Q: The target is an RNA polymerase sigma-70 factor from Chitinophagaceae: MPFIHLLKQSSLSTRTFTSFELPLKRLALLPHLHASELLQRIGATDDVAAYKELFLRYYERLQAFAAHITQNQFTAEEVVSDVFLRIWLNRTRLGSIDNPQLYLYIAVRNAALNARDKERRHAHRPDSELGELAAGAASDPVQLLLGRETGGLLQSLIRSLPEQCRIILRLVKEEGLRYKEVADLLGISVKTVESQMSIALRRINRGLQPKGETSLN

The starting design is a 71-residue minibinder: QDDDDDEESEEEFRKKAKKLVRFLHHMLRKVDKLLRKHNKGDDDEDDEEEAKKKLLKVFRSLAEDLEEMFE

Structure prediction before any mutation:
């Protein structure tokens, strides 16, 4: 509850942008368009500004998701670059997509799984729990915007979650995907998504409360 | 209380923008490599090559816009 309010009420951000002569606004030509309208413009008119906006908006989140699957930061960059290349090349078919965020995540998942399968054939790599390395240190824009005190504790609690809990929590809470969409994306049941969300939220709520009463639970 | 410390917000933006410029240069090299393979094949009169050339212009333009912001 409190962490989102810091982002919204900061007139400081407005002052910062005006002192920059607003170069950021020139880069973000279409900041208020929904992603579905961006895809529609890209496909209908080869709208370069809409493609740039889509890229700026989603690149880092998709790279973090891909890195979780591939367990390799360089492979994740390759996956995301291939997805954005394919979006442009197939753009005329993408203008009617109802849920562009879900489309992007499905495309990245498929490419990341394919890249991981290739690596398995070459190196016979062990199944690894190394996902913490990619997520924890990343300069996630959402984590930076939450502020150091609340964001640091919340990030630490999220990192302490089991990996599947953490992924599901971020897809639901940070990306706004519905439970059924997450279930389909990850190839699991909706009941599993519900269960993992319940575990994640319970652990986070316990960790955010001030603790004088540690113990009788 | 809010800090009105503009330097921290600017530093965060610059850090994000530098990462993005590096990634855009990686994408430019990738697309250029694909176009070089195509030209060696001597057989593509299709729309795919034009689409890749447009994509090079898009990523070059974006990278140049971002680099100007570092001045």
């Amino acid at each position: 509850m409190p962490f989102i309010h810091l982002l919204k009420q900061s007139s400081l951000s407005t002052r910062t942008f005006t002192s920059f002569e607003l170069p950021l606004k020139r880069l973000a030509l279409l900041p208020h368009l929904h992603a579905s309208e961006l895809l529609q413009r890209i496909g209908a008119t080869d709208d370069v500004a809409a493609y740039k906006e889509l890229f700026l908006r989603y690149y880092e989140r998709l790279q973090a998701f891909a890195a979780h699957i591939t367990q390799n930061q360089f492979t994740a960059e390759e996956v995301v670059s291939d997805v954005f290349l394919r979006i442009w090349l197939n753009r005329t078919r993408l203008g009617s997509i109802d849920n562009p965020q879900l489309y992007l995540y499905i495309a990245v998942r498929n490419a990341a799984l394919n890249a991981r399968d290739k690596e398995r054939r070459h190196a016979h790599r062990p199944d690894s729990e190394l996902g913490e390395l990619a997520a924890g240190a990343a300069s996630d824009p959402v984590q930076l915007l939450l502020g150091r005190e609340t964001g640091g504790l919340l990030q630490s609690l999220i990192r302490s979650l089991p990996e599947q809990c953490r992924i599901i929590l971020r897809l639901v809470k940070e990306e706004g995907l519905r439970y059924k969409e997450v279930a389909d994306l990850l190839g699991i049941s909706v009941k599993t998504v519900e269960s993992q969300m319940s575990i994640a939220l319970r652990r986070i709520n316990r960790g955010l409360q001030p603790k004088g009463e540690t113990s009788l639970n | 209380q809010d800090d009105d410390d503009d330097e921290e917000s600017e530093e965060e933006f610059r850090k994000k923008a530098k990462k993005l410029v590096r990634f855009l240069h990686h994408m430019l090299r990738k697309v250029d490599k694909l176009l070089r393979k195509h030209n060696k094949g001597d057989d593509d009169e299709d729309d795919e090559e034009e689409a890749k050339k447009k994509l090079l212009k898009v990523f070059r333009s974006l990278a140049e816009d971002l680099e100007e912001m570092f001045e």

How does it sit on the target?

A: Two binder helices lie against a helical surface. On the first, Phe23 rests against target Phe55, Tyr59, Glu77, Val80 and Ser81, while Lys16 and Lys30 pair with acidic target residues. On the second, Leu55, Val58, Phe59 and Leu62 cover a largely hydrophobic patch that includes target Tyr51, Phe55 and Trp88. All structures and outcomes here are computed predictions, not measurements.

Q: Does predicted binding rise after the binder replacement Asp4→Met?

A: No, it stays flat. Asp4 lies in a loop with no stable partner, and methionine only grazes target Leu146. The starting design remains the current lead.

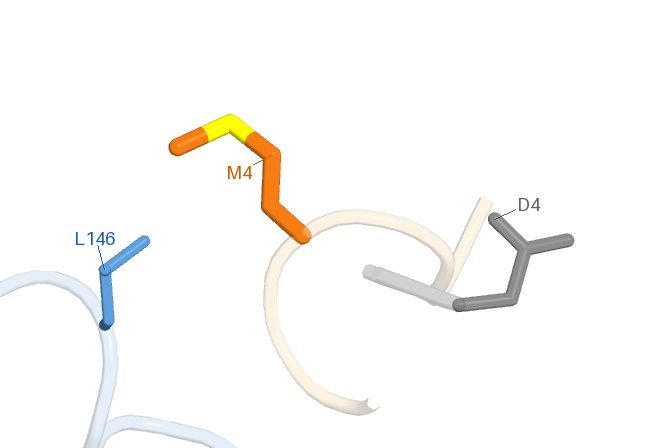
Asp4→Met near target Leu146, with the old side chain in gray, the new one in orange and the target in blue. Only one of the repeated predictions is pictured each time, with dashes for its possible hydrogen bonds; the text counts only contacts that most of the models share.

Q: Does Arg22→Lys sacrifice modelled binding strength?

A: No, strength is preserved. This first-helix position stays positive, and neither side chain holds a lasting contact with the target in this comparison.

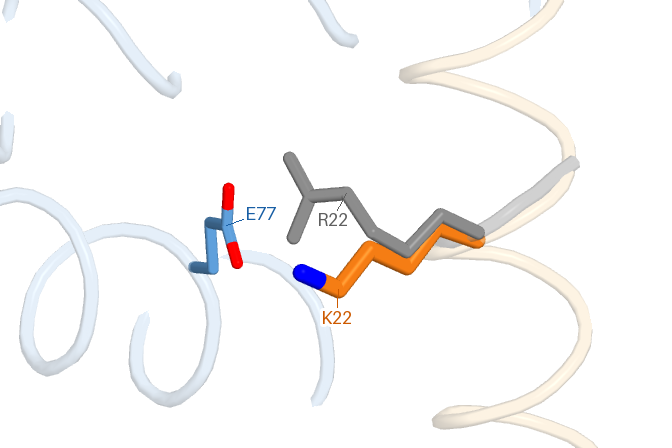
Arg22→Lys with target Glu77.

Q: I'm deciding whether to order the Met27→Arg mutant. Is it expected to bind better or worse than the current lead?

A: Worse; predicted binding drops. Met27, on the first helix, rests against target Ser81. The mutant cannot be placed reliably, so its contacts are unknown, though a bulky charged group may be hard to accommodate here.

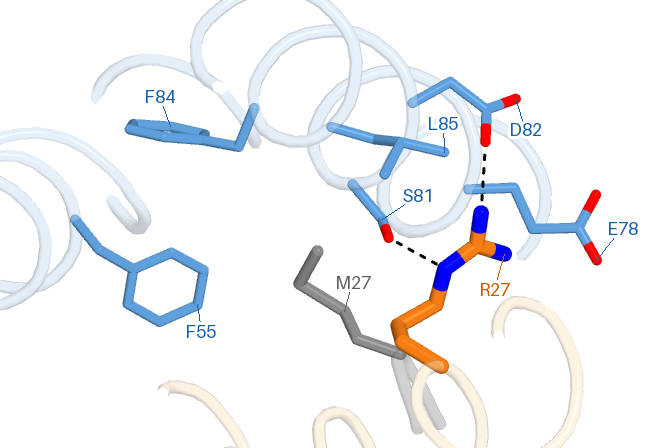
Met27→Arg with target residues including Phe55, Ser81 and Leu85.

Q: Does computed binding go up with Glu12→Gln?

A: No, it stays level. Glu12, on the first helix, has no steady partner, and neutral glutamine merely brushes target Pro23.

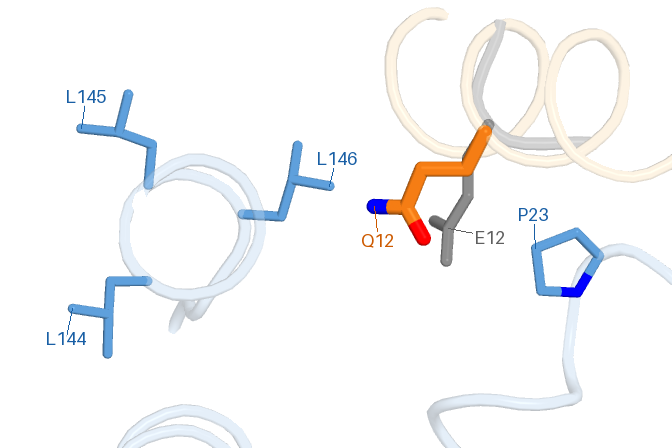
Glu12→Gln with target Pro23, Leu144, Leu145 and Leu146.

Q: Does Ser9→Asn cost any predicted strength?

A: No, strength holds. Neither small polar side chain engages the target from this spot early in the first helix.

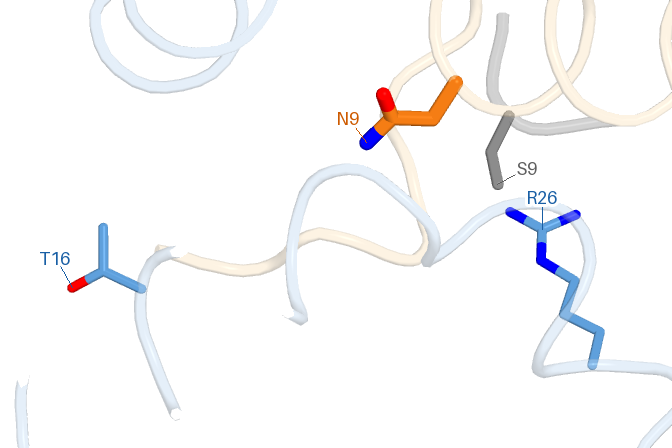
Ser9→Asn with target Thr16 and Arg26.

Q: Would Lys30→Leu bind better or worse than the current lead?

A: Worse; modelled binding drops. From the first helix, Lys30 forms salt bridges with target Glu78 and Asp82 and a hydrogen bond to Ser81. Leucine's side chain can do none of this, which is a plausible cause, but the mutant has no trustworthy pose to confirm it.

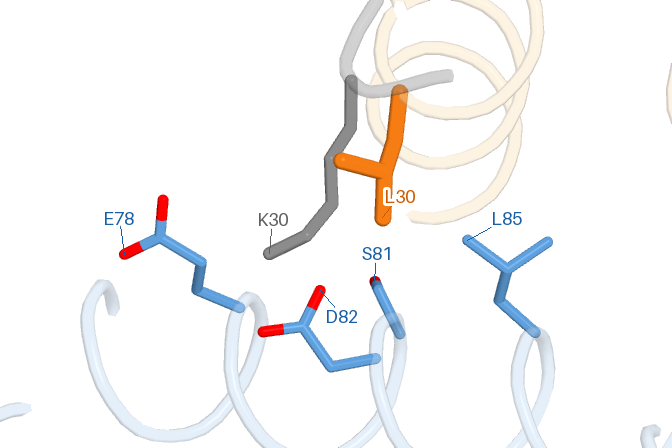
Lys30→Leu with target Glu78, Ser81, Asp82 and Leu85.

Q: Does predicted binding rise after Val58→Ile?

A: Yes, it rises sharply. Val58, on the second helix, nestles against target Val48, Tyr51 and Lys52. Isoleucine keeps those neighbours and also reaches target Trp88, suggesting that its extra carbon fills spare room. Binder Met27 and Lys30 gain contact with target Leu85, although binder Lys54 loses its salt bridge to target Asp46. This mutant becomes the current lead.

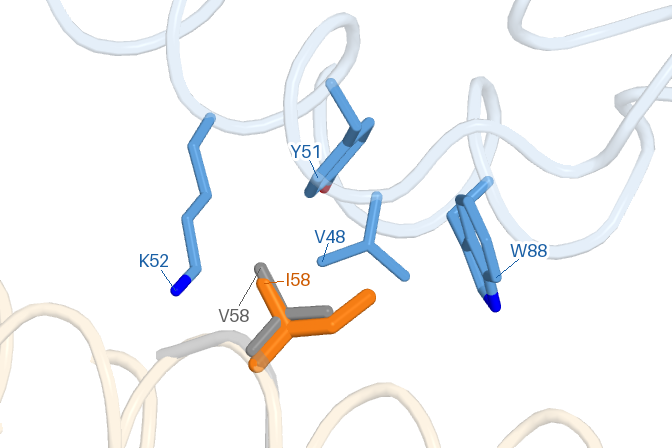
Val58→Ile with target Val48, Tyr51, Lys52 and Trp88.

Q: Do Phe13→Tyr and Lys30→Gly together sacrifice binding strength?

A: Yes, predicted strength is lost. The pose shifts, and first-helix position 13 moves from target Leu24 and Arg26 to Phe17 and Phe20. Glycine gives up the salt bridges to target Glu78 and Asp82, and binder His26 loses its hydrogen bond to that same glutamate. This fits a need for lysine at position 30, but the two replacements cannot be judged separately.

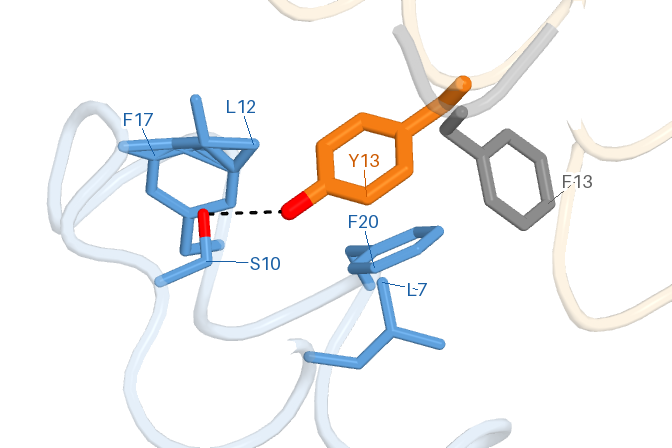
Phe13→Tyr with target residues including Phe17 and Phe20.

Q: Suppose I order Phe13→Ala with Lys16→Arg. Is expected binding better or worse?

A: Neither, it's about the same. Alanine gives up the ring's contacts with target Leu24 and Arg26 and only skims Pro23, while arginine keeps the salt bridge to target Glu60. The ring may be dispensable, or the effects may cancel. The pair is not carried forward.

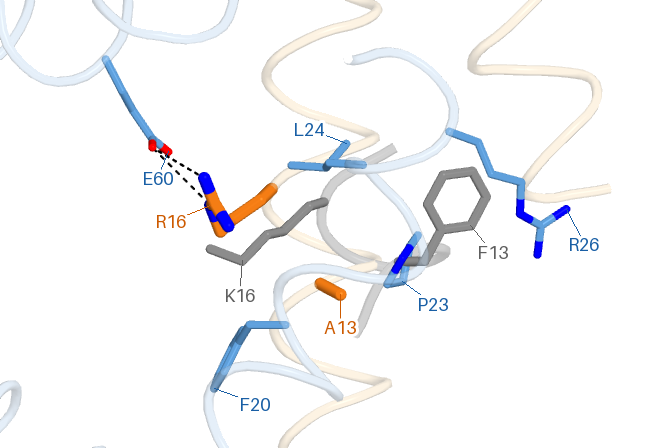
Phe13→Ala and Lys16→Arg with target Phe20, Pro23, Leu24, Arg26 and Glu60.

Q: Does modelled binding rise with Lys16→Arg and Lys54→Glu together?

A: Yes, it rises. Arg16 still pairs with target Glu60, though it drops lysine's contact with Pro23. On the second helix, Glu54 leans on target Trp88 as lysine does, and elsewhere binder Val31 gains contact with target Leu85. These small changes don't clearly explain the gain, and neither replacement appears alone. Both join the current lead.

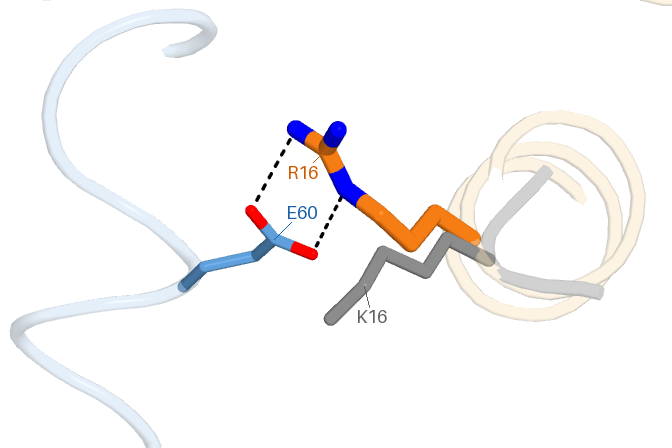
Lys16→Arg with target Glu60.

Q: Is strength sacrificed by Glu54→Tyr plus Met69→Ile?

A: Yes, predicted strength falls steeply. Tyr54 keeps target Trp88 and adds Val48, but Ile69, near the end of the second helix, scarcely reaches target Leu27, where methionine sits snugly. Binder Leu55 also loses target Leu89. Poorer packing may be responsible, but the blame could lie with either replacement or both.

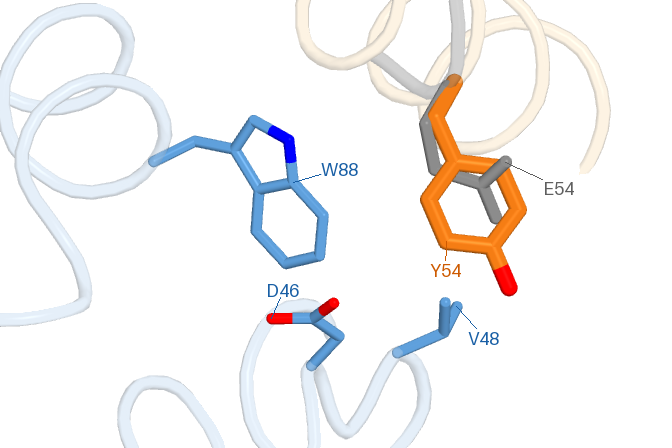
Glu54→Tyr with target Asp46, Val48 and Trp88.

Q: I'm considering Phe23→Glu. Does it bind better or worse than the current lead?

A: Worse; computed binding drops. Glutamate makes a hydrogen bond to target Tyr59 but loses the ring's packing against target Phe55, Val80 and Ser81. It also puts a negative charge beside target Glu77. Lost packing and repulsion probably outweigh the new bond.

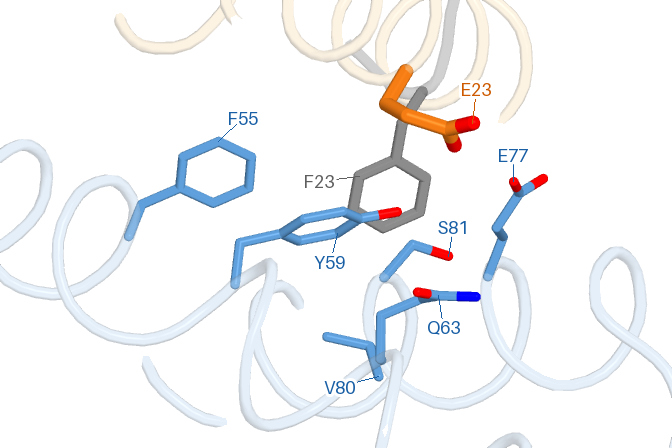
Phe23→Glu with target Phe55, Tyr59, Gln63, Glu77, Val80 and Ser81.

Q: Does predicted binding increase after Met27→Leu?

A: No, it stays flat. Leucine keeps target Ser81 and trades target Leu85 for Phe55. Given arginine's poorer showing, this position seems to prefer a nonpolar side chain without demanding one shape. Met27 stays.

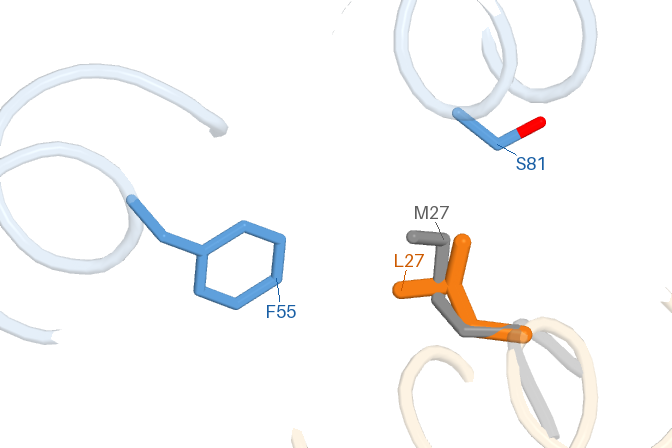
Met27→Leu with target Phe55 and Ser81.

Q: Does Asp2→Thr give up any modelled strength?

A: No, strength is preserved. This loop position has no stable target contact in either form. Binder Arg16 picks up contacts with target Leu22 and Leu24, to no clear benefit.

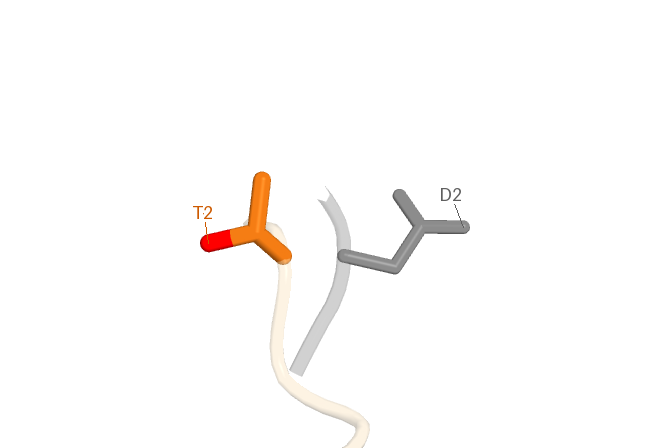
Asp2→Thr, with no target residue close enough to draw.

Q: If I order Leu55→Ile, should I expect better or worse binding?

A: Much worse; predicted binding drops heavily. Leu55, on the second helix, fits among target Tyr51, Leu85, Trp88 and Leu89. Isoleucine loses Tyr51, and binder Lys30 comes off target Ser81. The two side chains are the same size, but isoleucine branches nearer the backbone, so shape probably matters here.

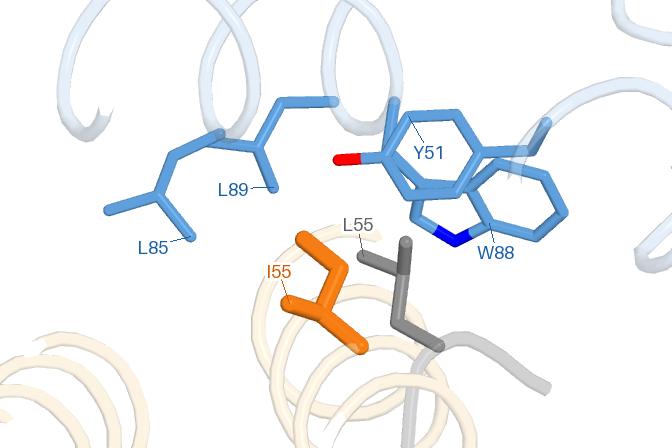
Leu55→Ile with target Tyr51, Leu85, Trp88 and Leu89.

Q: Does computed binding rise after Ser9→Ala with Glu48→Leu?

A: No, it stays level. Position 9 still has no partner. On the second helix, Leu48 settles against target Leu89, which glutamate only grazes, while binder Val31 loses target Leu85. The current lead is unchanged.

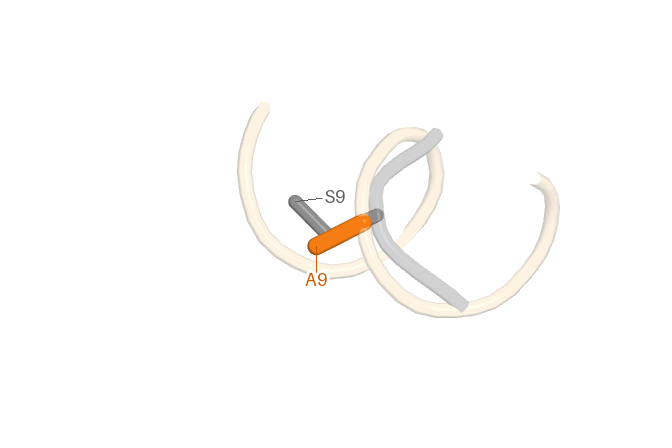
Ser9→Ala, with no target residue near enough to show.

Q: Does Leu62→Met sacrifice binding strength?

A: No, predicted strength improves. From the second helix, both side chains lie against target Lys52, Phe55 and Leu56, so the contacts alone don't explain it. Flexible, unbranched methionine may fit that surface more comfortably. This mutant becomes the current lead.

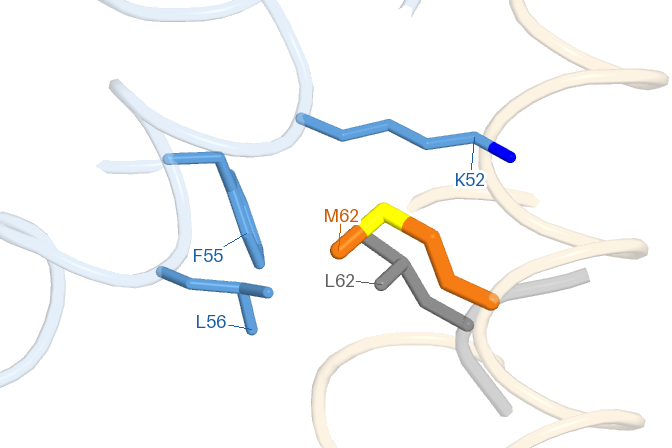
Leu62→Met with target Lys52, Phe55 and Leu56.

Q: I'm weighing Ala51→Asn. Is it predicted to bind better or worse than the current lead?

A: Neither, it's about the same. Ala51, on the second helix, makes a backbone hydrogen bond to target Trp88, whereas asparagine bonds to target Arg91. The trade appears even, and alanine stays.

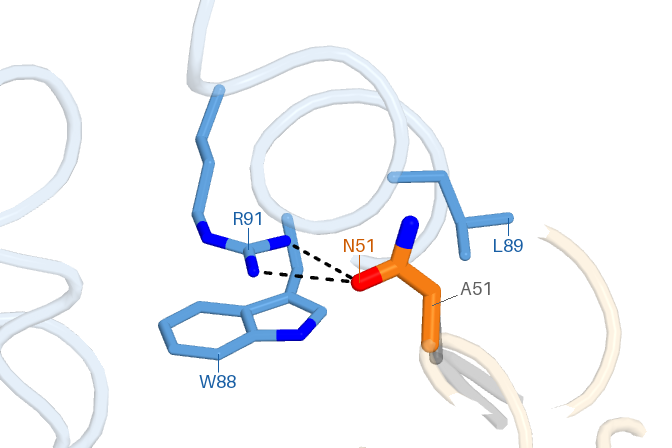
Ala51→Asn with target Trp88, Leu89 and Arg91.

Q: Which design comes out best overall?

A: The one carrying Lys16→Arg, Lys54→Glu, Val58→Ile and Leu62→Met: QDDDDDEESEEEFRKRAKKLVRFLHHMLRKVDKLLRKHNKGDDDEDDEEEAKKELLKIFRSMAEDLEEMFE

Its predicted binding is far better than the starting design's, and its interface is modelled with confidence.

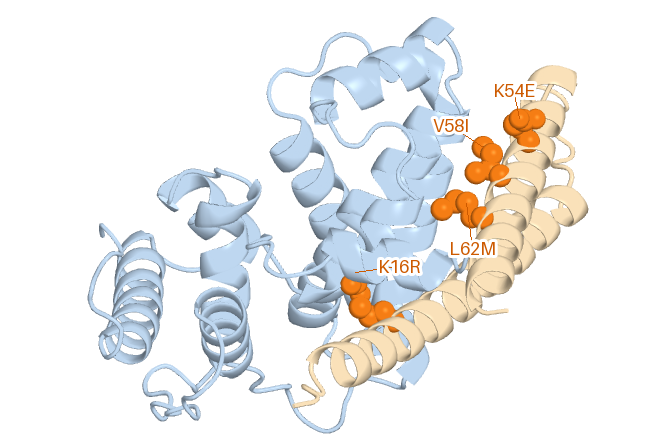
The whole final complex, with the target in pale blue, the binder in pale orange and the side chains that differ from the start as orange spheres.

Q: What does this target want from a binder?

A: The predictions favor closely fitted nonpolar side chains on the binder's second helix: leucine at 55 and isoleucine at 58, each spanning target Tyr51 and Trp88, and methionine at 62 against target Phe55 and Leu56. On the first helix, they favor phenylalanine at 23 over target Phe55 and Tyr59, methionine or leucine at 27, and lysine at 30 facing target Glu78 and Asp82. Binder Arg16, beside target Glu60, and binder Glu54, against target Trp88, are supported only as a pair.

They argue against glutamate at binder position 23, arginine at 27, removing the charge at 30, isoleucine at 55, and Tyr54 combined with Ile69. The replacements at binder positions 2, 4, 9, 12, 22 and 51 make little predicted difference. Within the hydrophobic patch, by contrast, adding or moving a single carbon can change predicted binding greatly.